# Mutating a helical minibinder against a bacterial nucleotidyltransferase domain

The target, a bacterial polymerase beta nucleotidyltransferase domain-containing protein: MKNGIENRNILLKALKEVMEGEEGVLFAYLYGSYAYGVVHSESDIDVAVYLDPSDMKEYLKKEKKILSALIDKIHTDRIDLRILNVLPLLLQHHVLKEGIPILIKDEQGRIDFETRVMNRFFELKPYLDEYREMLFLRIKAGI

The starting minibinder, 74 residues long: MKEYTPEEAVEMFLSAFLSVLDHAKKRGLSKSEVYAAFSELDDRLLRFIRSGDPEDGQRFIRSLEEIYRDFLSR

The two are predicted to dock like this:
Amino acid sequence: MKNGIENRNILLKALKEVMEGEEGVLFAYLYGSYAYGVVHSESDIDVAVYLDPSDMKEYLKKEKKILSALIDKIHTDRIDLRILNVLPLLLQHHVLKEGIPILIKDEQGRIDFETRVMNRFFELKPYLDEYREMLFLRIKAGI
Amino acid sequence: MKEYTPEEAVEMFLSAFLSVLDHAKKRGLSKSEVYAAFSELDDRLLRFIRSGDPEDGQRFIRSLEEIYRDFLSR
Repeated sequence: MKNGIENRNILLKALKEVMEGEEGVLFAYLYGSYAYGVVHSESDIDVAVYLDPSDMKEYLKKEKKILSALIDKIHTDRIDLRILNVLPLLLQHHVLKEGIPILIKDEQGRIDFETRVMNRFFELKPYLDEYREMLFLRIKAGI
Repeated sequence: MKEYTPEEAVEMFLSAFLSVLDHAKKRGLSKSEVYAAFSELDDRLLRFIRSGDPEDGQRFIRSLEEIYRDFLSR
């Protein structure tokens, strides 16, 4: 019963059901250890959501609502939920590079977002060196 | 007045971000607020990278220092 691929597919279905029920979610990703099937008992479920553009107050309100719905559905509070709209560029790039889609309600919006992130990342990349990039990734790995 | 290279600006951004996240964790401050504040700096950093203009660099550094001091004072 401990098939990592099977467990991931069960998780993706549950995540999708929650996201479909949440107004204003345009697309969402599962990333981190649960996306790659390498899961430890202490791993958090890393989820990123892209919302209808709004202000920070509304984003925080929706973050709390969505997190509560996820906890209720999955029966764990080991969930790291991020609002993709207001993540720093390097974290947005990390999610897109390593994430798998949970839900896509707005396909064109997703394509436009991903293109913008990749273009901005490639402008930044020449000014990153291997050491600085690895240091930042180490911080994210401690998610 | 010190002028910064784009490489130095990126290093300062990453160092400040890591320090503020560590401080926020120790103080129980909102990660989401830290992320949003540093997300707002991305455009200023990229503007400096595109232009190479020392004024854009100074604007980025001042904004970074303001955010850094604000969060560390909490």

The site combined a target loop, Val86 to Pro88, with neighboring helices bearing both hydrophobic residues (Met56, Leu89, Leu91, Leu124, Tyr127) and charged ones (Glu63, Arg120, Glu123). The binder's second helix ran across the loop, from target Glu63 at one end to Glu123 at the other. Its first helix lay mainly against the target stretch from Tyr127 onward.

Nothing here was measured in an experiment: the structures and the effects on binding are all computational predictions. Each variant was built on the best design so far and compared with it, and its mutations were kept only where stated.

## 1. S39E and D42E

Looking at S39E with D42E, the predicted binding verdict was strongly unfavorable. On the binder's second helix, Ser39 and Asp42 had hydrogen-bonded to the backbone of target Leu87 and Leu89, respectively. The variant could not be placed reliably on the target. Backbone hydrogen bonds demand precise reach, so the longer glutamates may have overshot, though neither was tested alone.

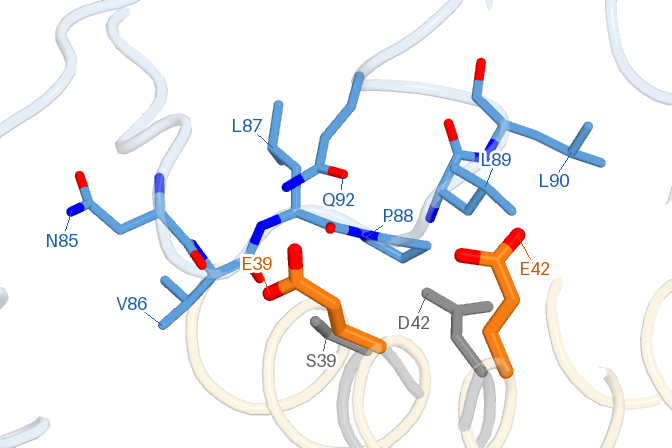
S39E and D42E overlaid on the earlier pose near target Val86 to Leu89, with old side chains gray, new ones orange and target residues blue. Here and below, any dashes link polar atoms that lie close in one sampled model; the discussion ignores those that don't recur across predictions.

## 2. D43Y

Modelling D43Y suggested much poorer binding to the target. Binder Asp43, on the second helix, had formed a salt bridge with target Arg120. Tyrosine replaced that charge with a bulky neutral ring, which plausibly explains why no dependable bound arrangement emerged.

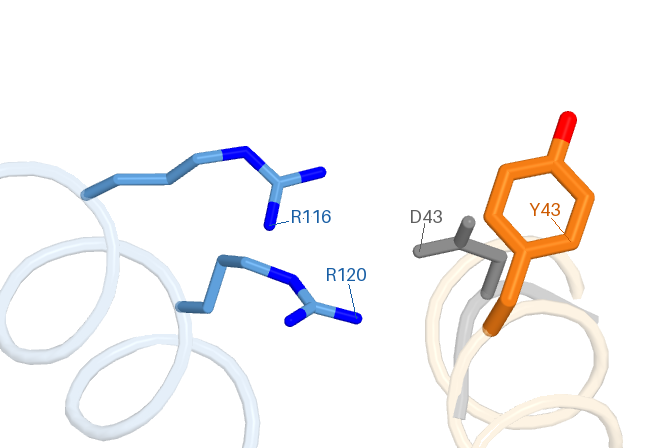
D43Y overlaid on the earlier pose, beside target Arg116 and Arg120.

## 3. A36R

What A36R produced in the prediction was far weaker binding. The small Ala36 of the binder's second helix had rested against target Met56. With arginine, the binder's position became uncertain, perhaps because a long, charged side chain could not fit this close, nonpolar contact.

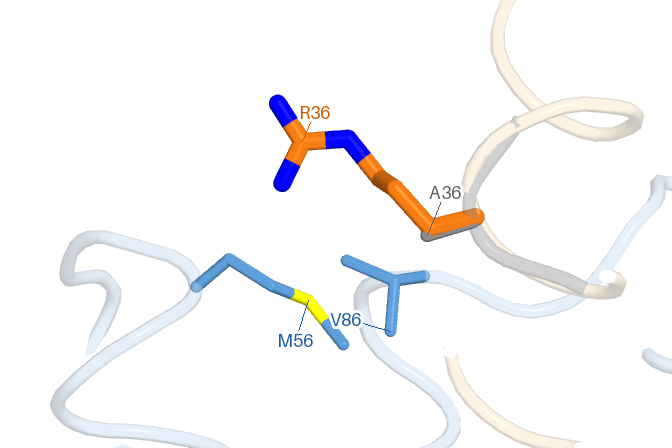
A36R with target Met56 and Val86.

## 4. L46I

With L46I, the modelled complex seemed more loosely bound. Binder Leu46, on the second helix, had touched target Arg120 and Leu124, whereas isoleucine reached only Arg120. The two side chains are equal in size, but isoleucine branches closer to the backbone, so shape probably mattered. A new contact between binder Glu11 and target Tyr131 did not compensate.

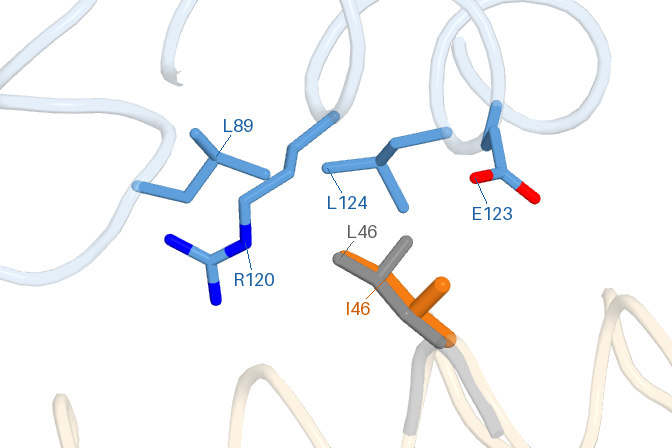
L46I among target Leu89, Arg120, Glu123 and Leu124.

## 5. E7M and F17Y

For E7M with F17Y, the computed verdict on binding was favorable. In the binder's first helix, Glu7 had touched target Tyr127 and made a backbone hydrogen bond with Arg132. Methionine lost that bond but lay against target Tyr127, Glu130 and Tyr131, a setting whose aromatic rings suit a flexible nonpolar chain. Binder Tyr17 only grazed target Pro88, where phenylalanine had contacted both Pro88 and Leu91.

Elsewhere, binder Val10, Glu11 and Leu14 gained contacts with target Leu124, Tyr131 and Leu128, respectively, while binder Ile49 lost target Leu124. Better packing along the first helix may explain the gain, but the two mutations were not separated. Both were carried forward.

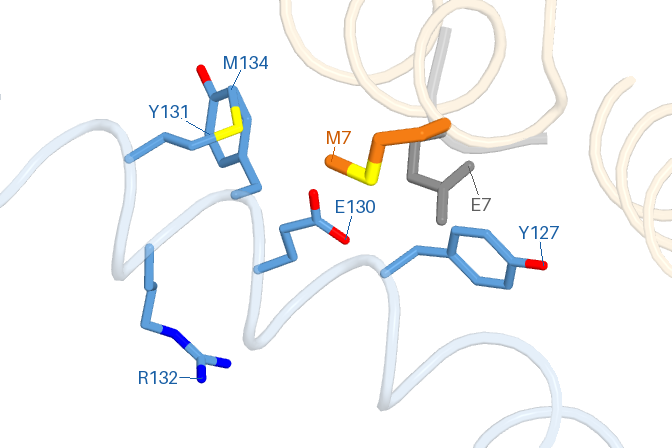
E7M with target Tyr127, Glu130, Tyr131 and Arg132.

## 6. L14M and D42R

Evaluating L14M with D42R suggested a large loss of predicted binding. Binder Leu14 had nestled against target Leu128 and Tyr131, while binder Asp42 bonded to the backbone of target Leu89. No trustworthy complex resulted. Arginine cannot accept a hydrogen bond as aspartate does, a likely cause, although the methionine may have contributed.

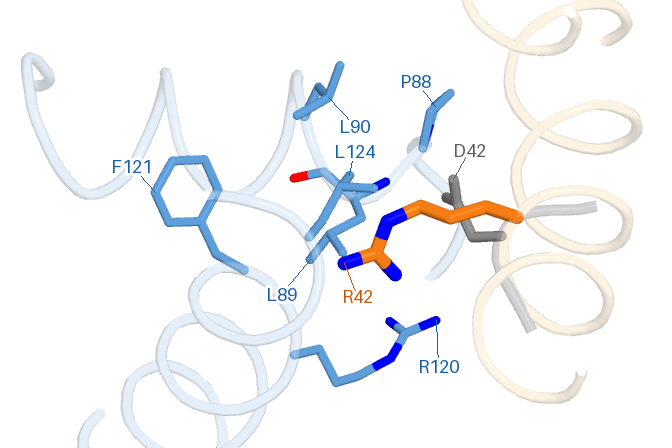
D42R overlaid on the earlier pose, near target Pro88, Leu89 and Arg120.

## 7. Y17R and D42Q

Together, Y17R and D42Q produced much weaker computed binding. Binder Tyr17 had scarcely reached target Pro88, whereas binder Asp42 had engaged both Pro88 and Leu89. The variant's placement was too uncertain to interpret. Glutamine can accept hydrogen bonds, so its extra length, its missing charge or the accompanying arginine might have been responsible.

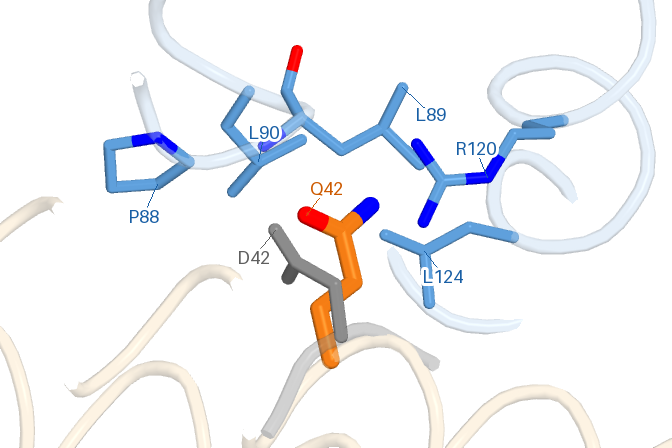
D42Q overlaid on the earlier pose, near target Pro88, Leu89 and Leu90.

## 8. D43Y and L46Y

With D43Y and L46Y, the predicted complex seemed far more loosely bound. Both binder positions had faced target Arg120, one pairing with its charge and the other pressing against its side chain. The variant found no convincing fit. D43Y had already been damaging alone, so this said little about L46Y.

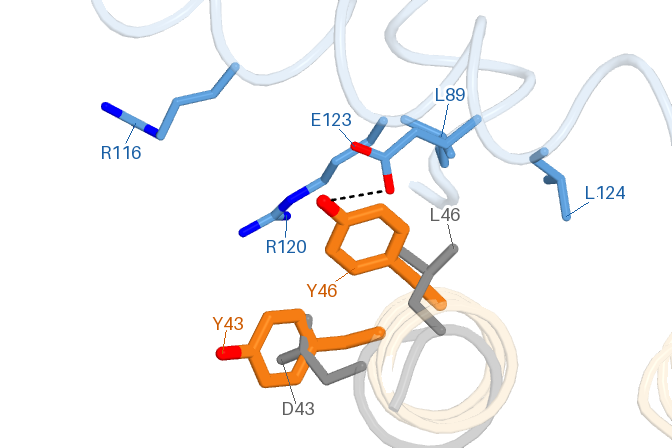
D43Y and L46Y with target Arg116, Arg120, Glu123 and Leu124.

## 9. P6V and D42I

Looking at P6V with D42I, the modelled binding verdict was heavily unfavorable. Binder Pro6, early in the first helix, had leaned on target Tyr127. At binder position 42, isoleucine offered no polar group for the backbone of target Leu89. Either change could account for the lack of a well-defined complex.

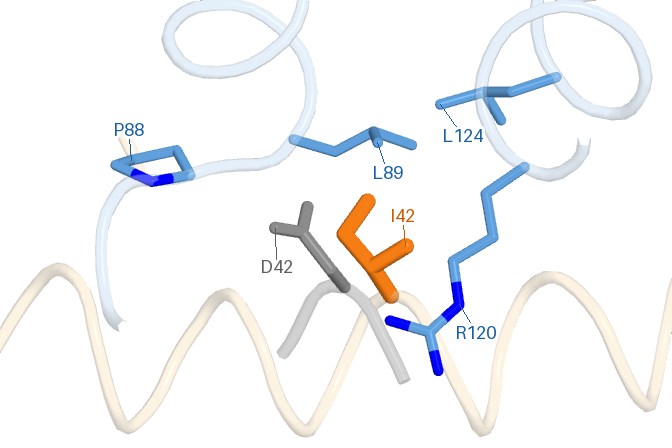
D42I with target Pro88, Leu89, Arg120 and Leu124.

## 10. P6W

Modelling P6W suggested far poorer binding. The contact between binder Pro6 and target Tyr127 gave way to an unreliable arrangement of the two chains. Proline sits well at the start of a helix and stacks neatly on aromatic rings, and tryptophan may have been too large for that role.

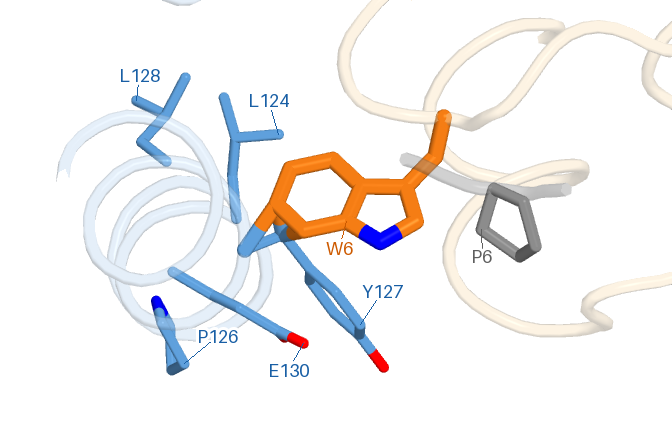
P6W with target Pro126, Tyr127 and Glu130.

## 11. S39N

What S39N produced was tighter predicted binding. In the best design so far, binder Ser39 had offered just its hydrogen bond to the backbone of target Leu87. Asparagine kept that bond and also settled against target Val86 and Leu87, apparently filling more space along the loop without sacrificing the polar interaction. S39N was kept, joining E7M and F17Y.

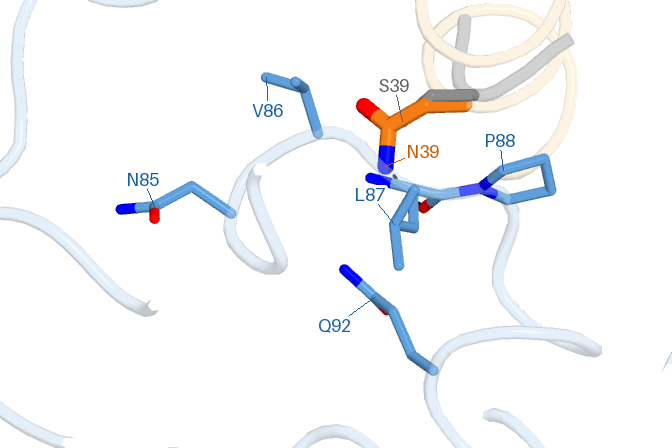
S39N beside the target loop from Asn85 to Pro88.

## 12. L46N

With L46N, the computed complex seemed much more loosely bound. Binder Leu46 had lain along target Arg120, and the variant could not be positioned with confidence. Asparagine is roughly leucine-shaped but polar, suggesting that this spot needed a nonpolar surface, perhaps to cover the arginine's hydrocarbon stem.

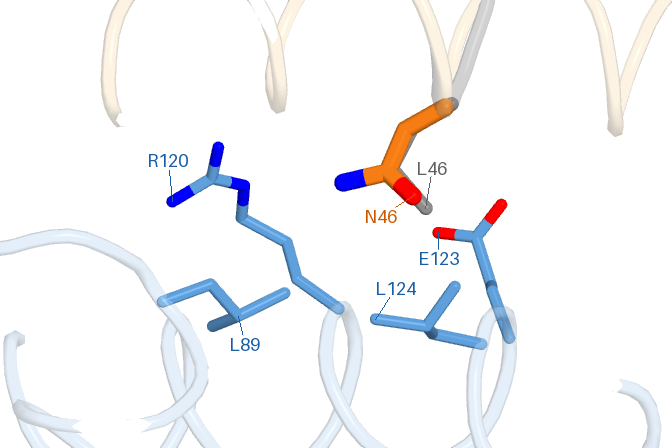
L46N overlaid on the earlier pose, near target Arg120, Glu123 and Leu124.

## 13. E11I and N39R

For E11I with N39R, the predicted verdict on binding was unfavorable. Binder Ile11 kept the contact with target Tyr131 and added Met134. Binder Arg39 touched target Val86 and Pro88 but lost asparagine's packing and hydrogen bond at Leu87. That loss is a plausible cause, though the isoleucine could also have been costly.

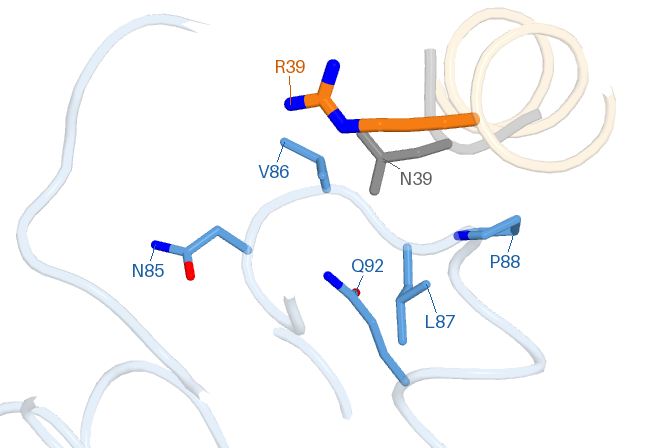
N39R with target Val86, Leu87 and Pro88.

## 14. L18F and L46Y

Evaluating L18F with L46Y pointed to much poorer modelled binding. Binder position 18, in the first helix, had no consistent target contact before or after. Binder Tyr46 retained target Arg120 and added packing and a hydrogen bond with Glu123. The contacts therefore did not explain the drop, a reminder that extra interactions need not improve a design.

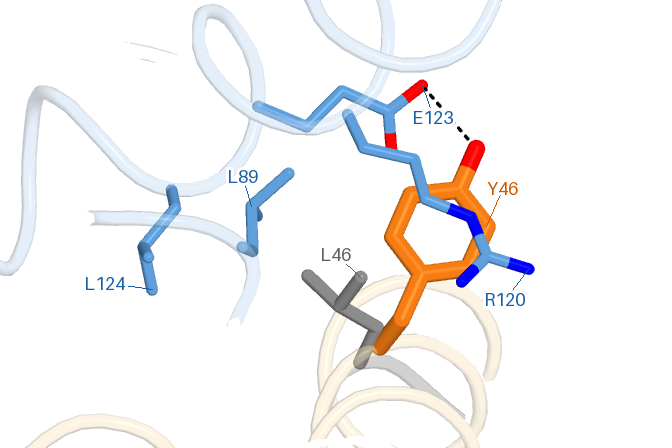
L46Y with target Arg120, Glu123 and Leu124.

## 15. E11Y and D42Y

What E11Y and D42Y produced was far weaker predicted binding. Binder Glu11 had touched target Tyr131, and binder Asp42 had held the backbone of target Leu89. No clear binding mode remained. A ring probably could not reproduce aspartate's short hydrogen-bonding reach, but either tyrosine might have crowded the interface.

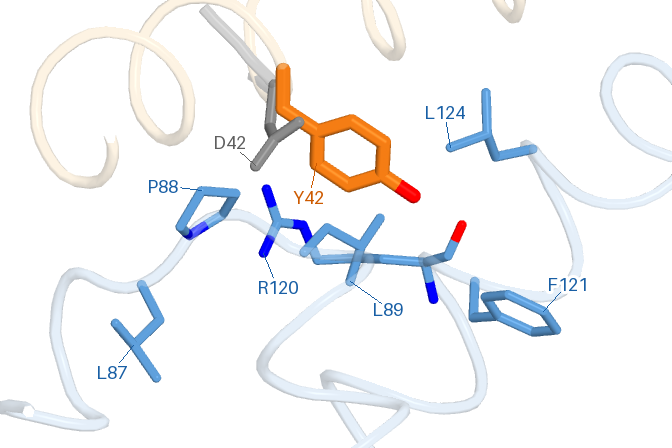
D42Y overlaid on the earlier pose, near target Pro88, Leu89 and Arg120.

## 16. E11G and L21K

With E11G and L21K, the modelled complex seemed more tightly bound. Binder Gly11 only brushed target Tyr131, which glutamate had rested against, and binder position 21 made no lasting target contact as either residue. Binder Val10 shifted from target Leu124 to Leu128, binder Ile49 regained target Leu124, and binder Met7 lost target Tyr127.

The first helix may have settled differently, but the direct contacts gave no clear reason for the gain. Both mutations entered the best design so far.

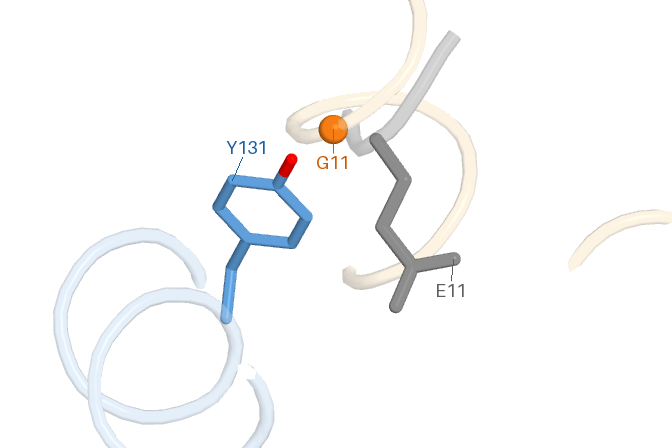
E11G beside target Tyr131.

## 17. D42R

Looking at D42R alone, the computed binding verdict was strongly unfavorable. Binder Asp42 had touched target Leu89 and bonded to its backbone, and replacing it was enough to leave no credible complex. Like the earlier paired changes here, this suggested a need for a short, negatively charged hydrogen-bond acceptor.

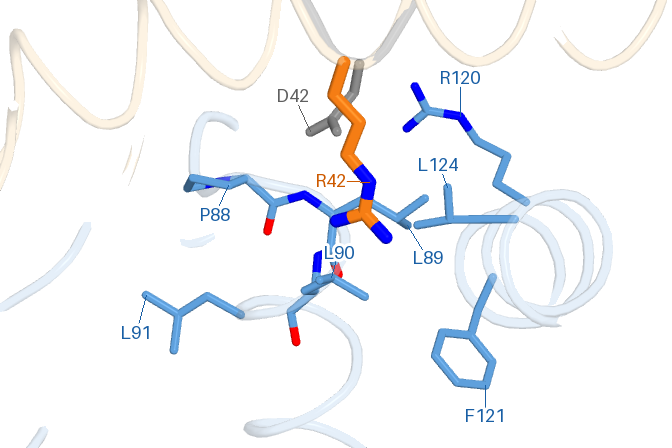
D42R overlaid on the earlier pose, near target Pro88 to Leu91 and Arg120.

## 18. E33Q and F38M

Modelling E33Q with F38M suggested poorer binding to the target. On the binder's second helix, Glu33 and Phe38 had only skimmed target Met56 and Pro88, respectively. Binder Gln33 now met target Leu60, and binder Met38 sat against Pro88. Binder Asp42, Leu45 and Leu46 also gained contacts, while binder Arg50 lost its packing against target Glu123 and moved away from the like-charged Arg120. These mostly added contacts left the decline unexplained.

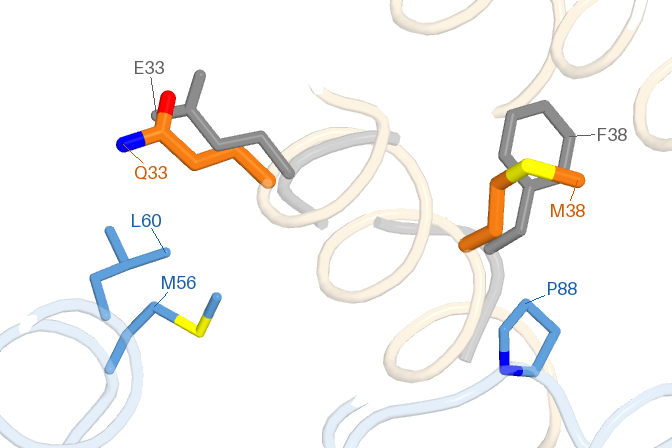
E33Q and F38M with target Met56, Leu60 and Pro88.

## 19. M7K and N39S

Together, M7K and N39S produced weaker predicted binding. Binder Lys7 formed a salt bridge with target Glu130 and touched Tyr127, but gave up Tyr131. Binder Ser39 kept the hydrogen bond to target Leu87 while losing the packing against it. Among other shifts, binder Ala36 and Ile49 lost target Val86 and Leu124, respectively. Reversing S39N probably contributed, so the lysine's own effect remained unknown.

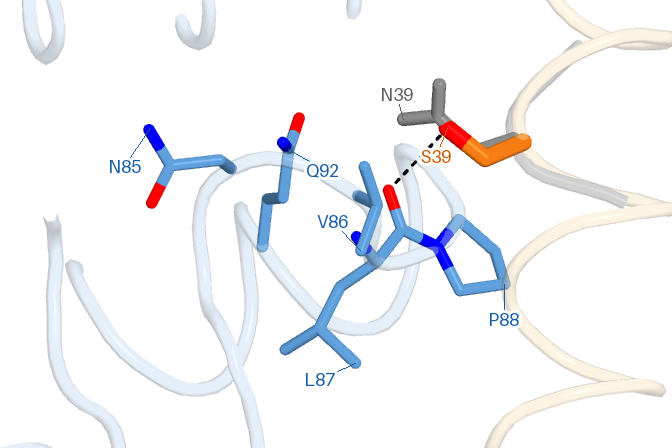
N39S with target Val86, Leu87 and Pro88.

## The final design and what the target favors

The best design overall: MKEYTPMEAVGMFLSAYLSVKDHAKKRGLSKSEVYAAFNELDDRLLRFIRSGDPEDGQRFIRSLEEIYRDFLSR

It carried E7M, E11G, F17Y, L21K and S39N. Its interface was modelled with confidence, and it was predicted to bind far better than the starting design.

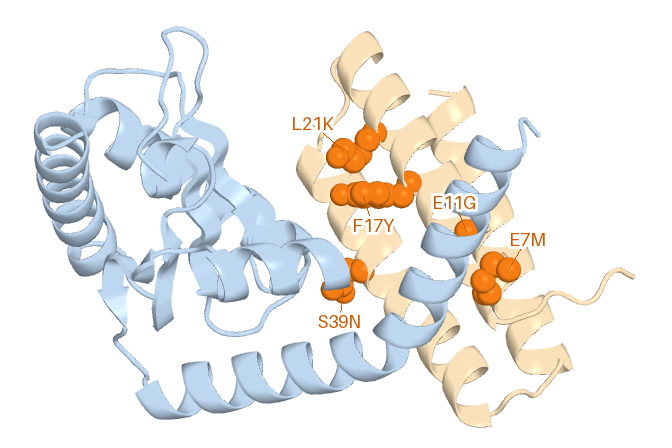
The whole final complex, with the target pale blue, the binder pale orange and side chains that differ from the start as orange spheres.

The predictions favored compact polar side chains facing the target's backbone: binder Asn39 for target Leu87, and binder Asp42 for target Leu89. They also favored a small residue at binder position 36 against target Met56 and Val86, with aspartate at 43 and leucine at 46 against target Arg120. Binder Tyr35 covered target Arg82, Leu87, Pro88 and Leu91, and binder Ile49 met target Leu124 and Tyr127. Binder Lys31, Ser32 and Arg50 made polar links to target Asp80, Glu63 and Glu123, respectively. None of these last five binder positions was varied.

On the binder's first helix, the predictions favored nonpolar contacts from Pro6, Met7, Val10 and Leu14 along target Tyr127 to Tyr131. This helix accepted more change, although its gains came only from paired mutations.

The predictions argued against replacing binder Asp42, trading the charge at 43 for a ring, adding bulk at 6 or 36, or altering the shape or polarity of Leu46. Above all, they favored keeping the backbone hydrogen bonds and the salt bridge to target Arg120, then refining the fit around them.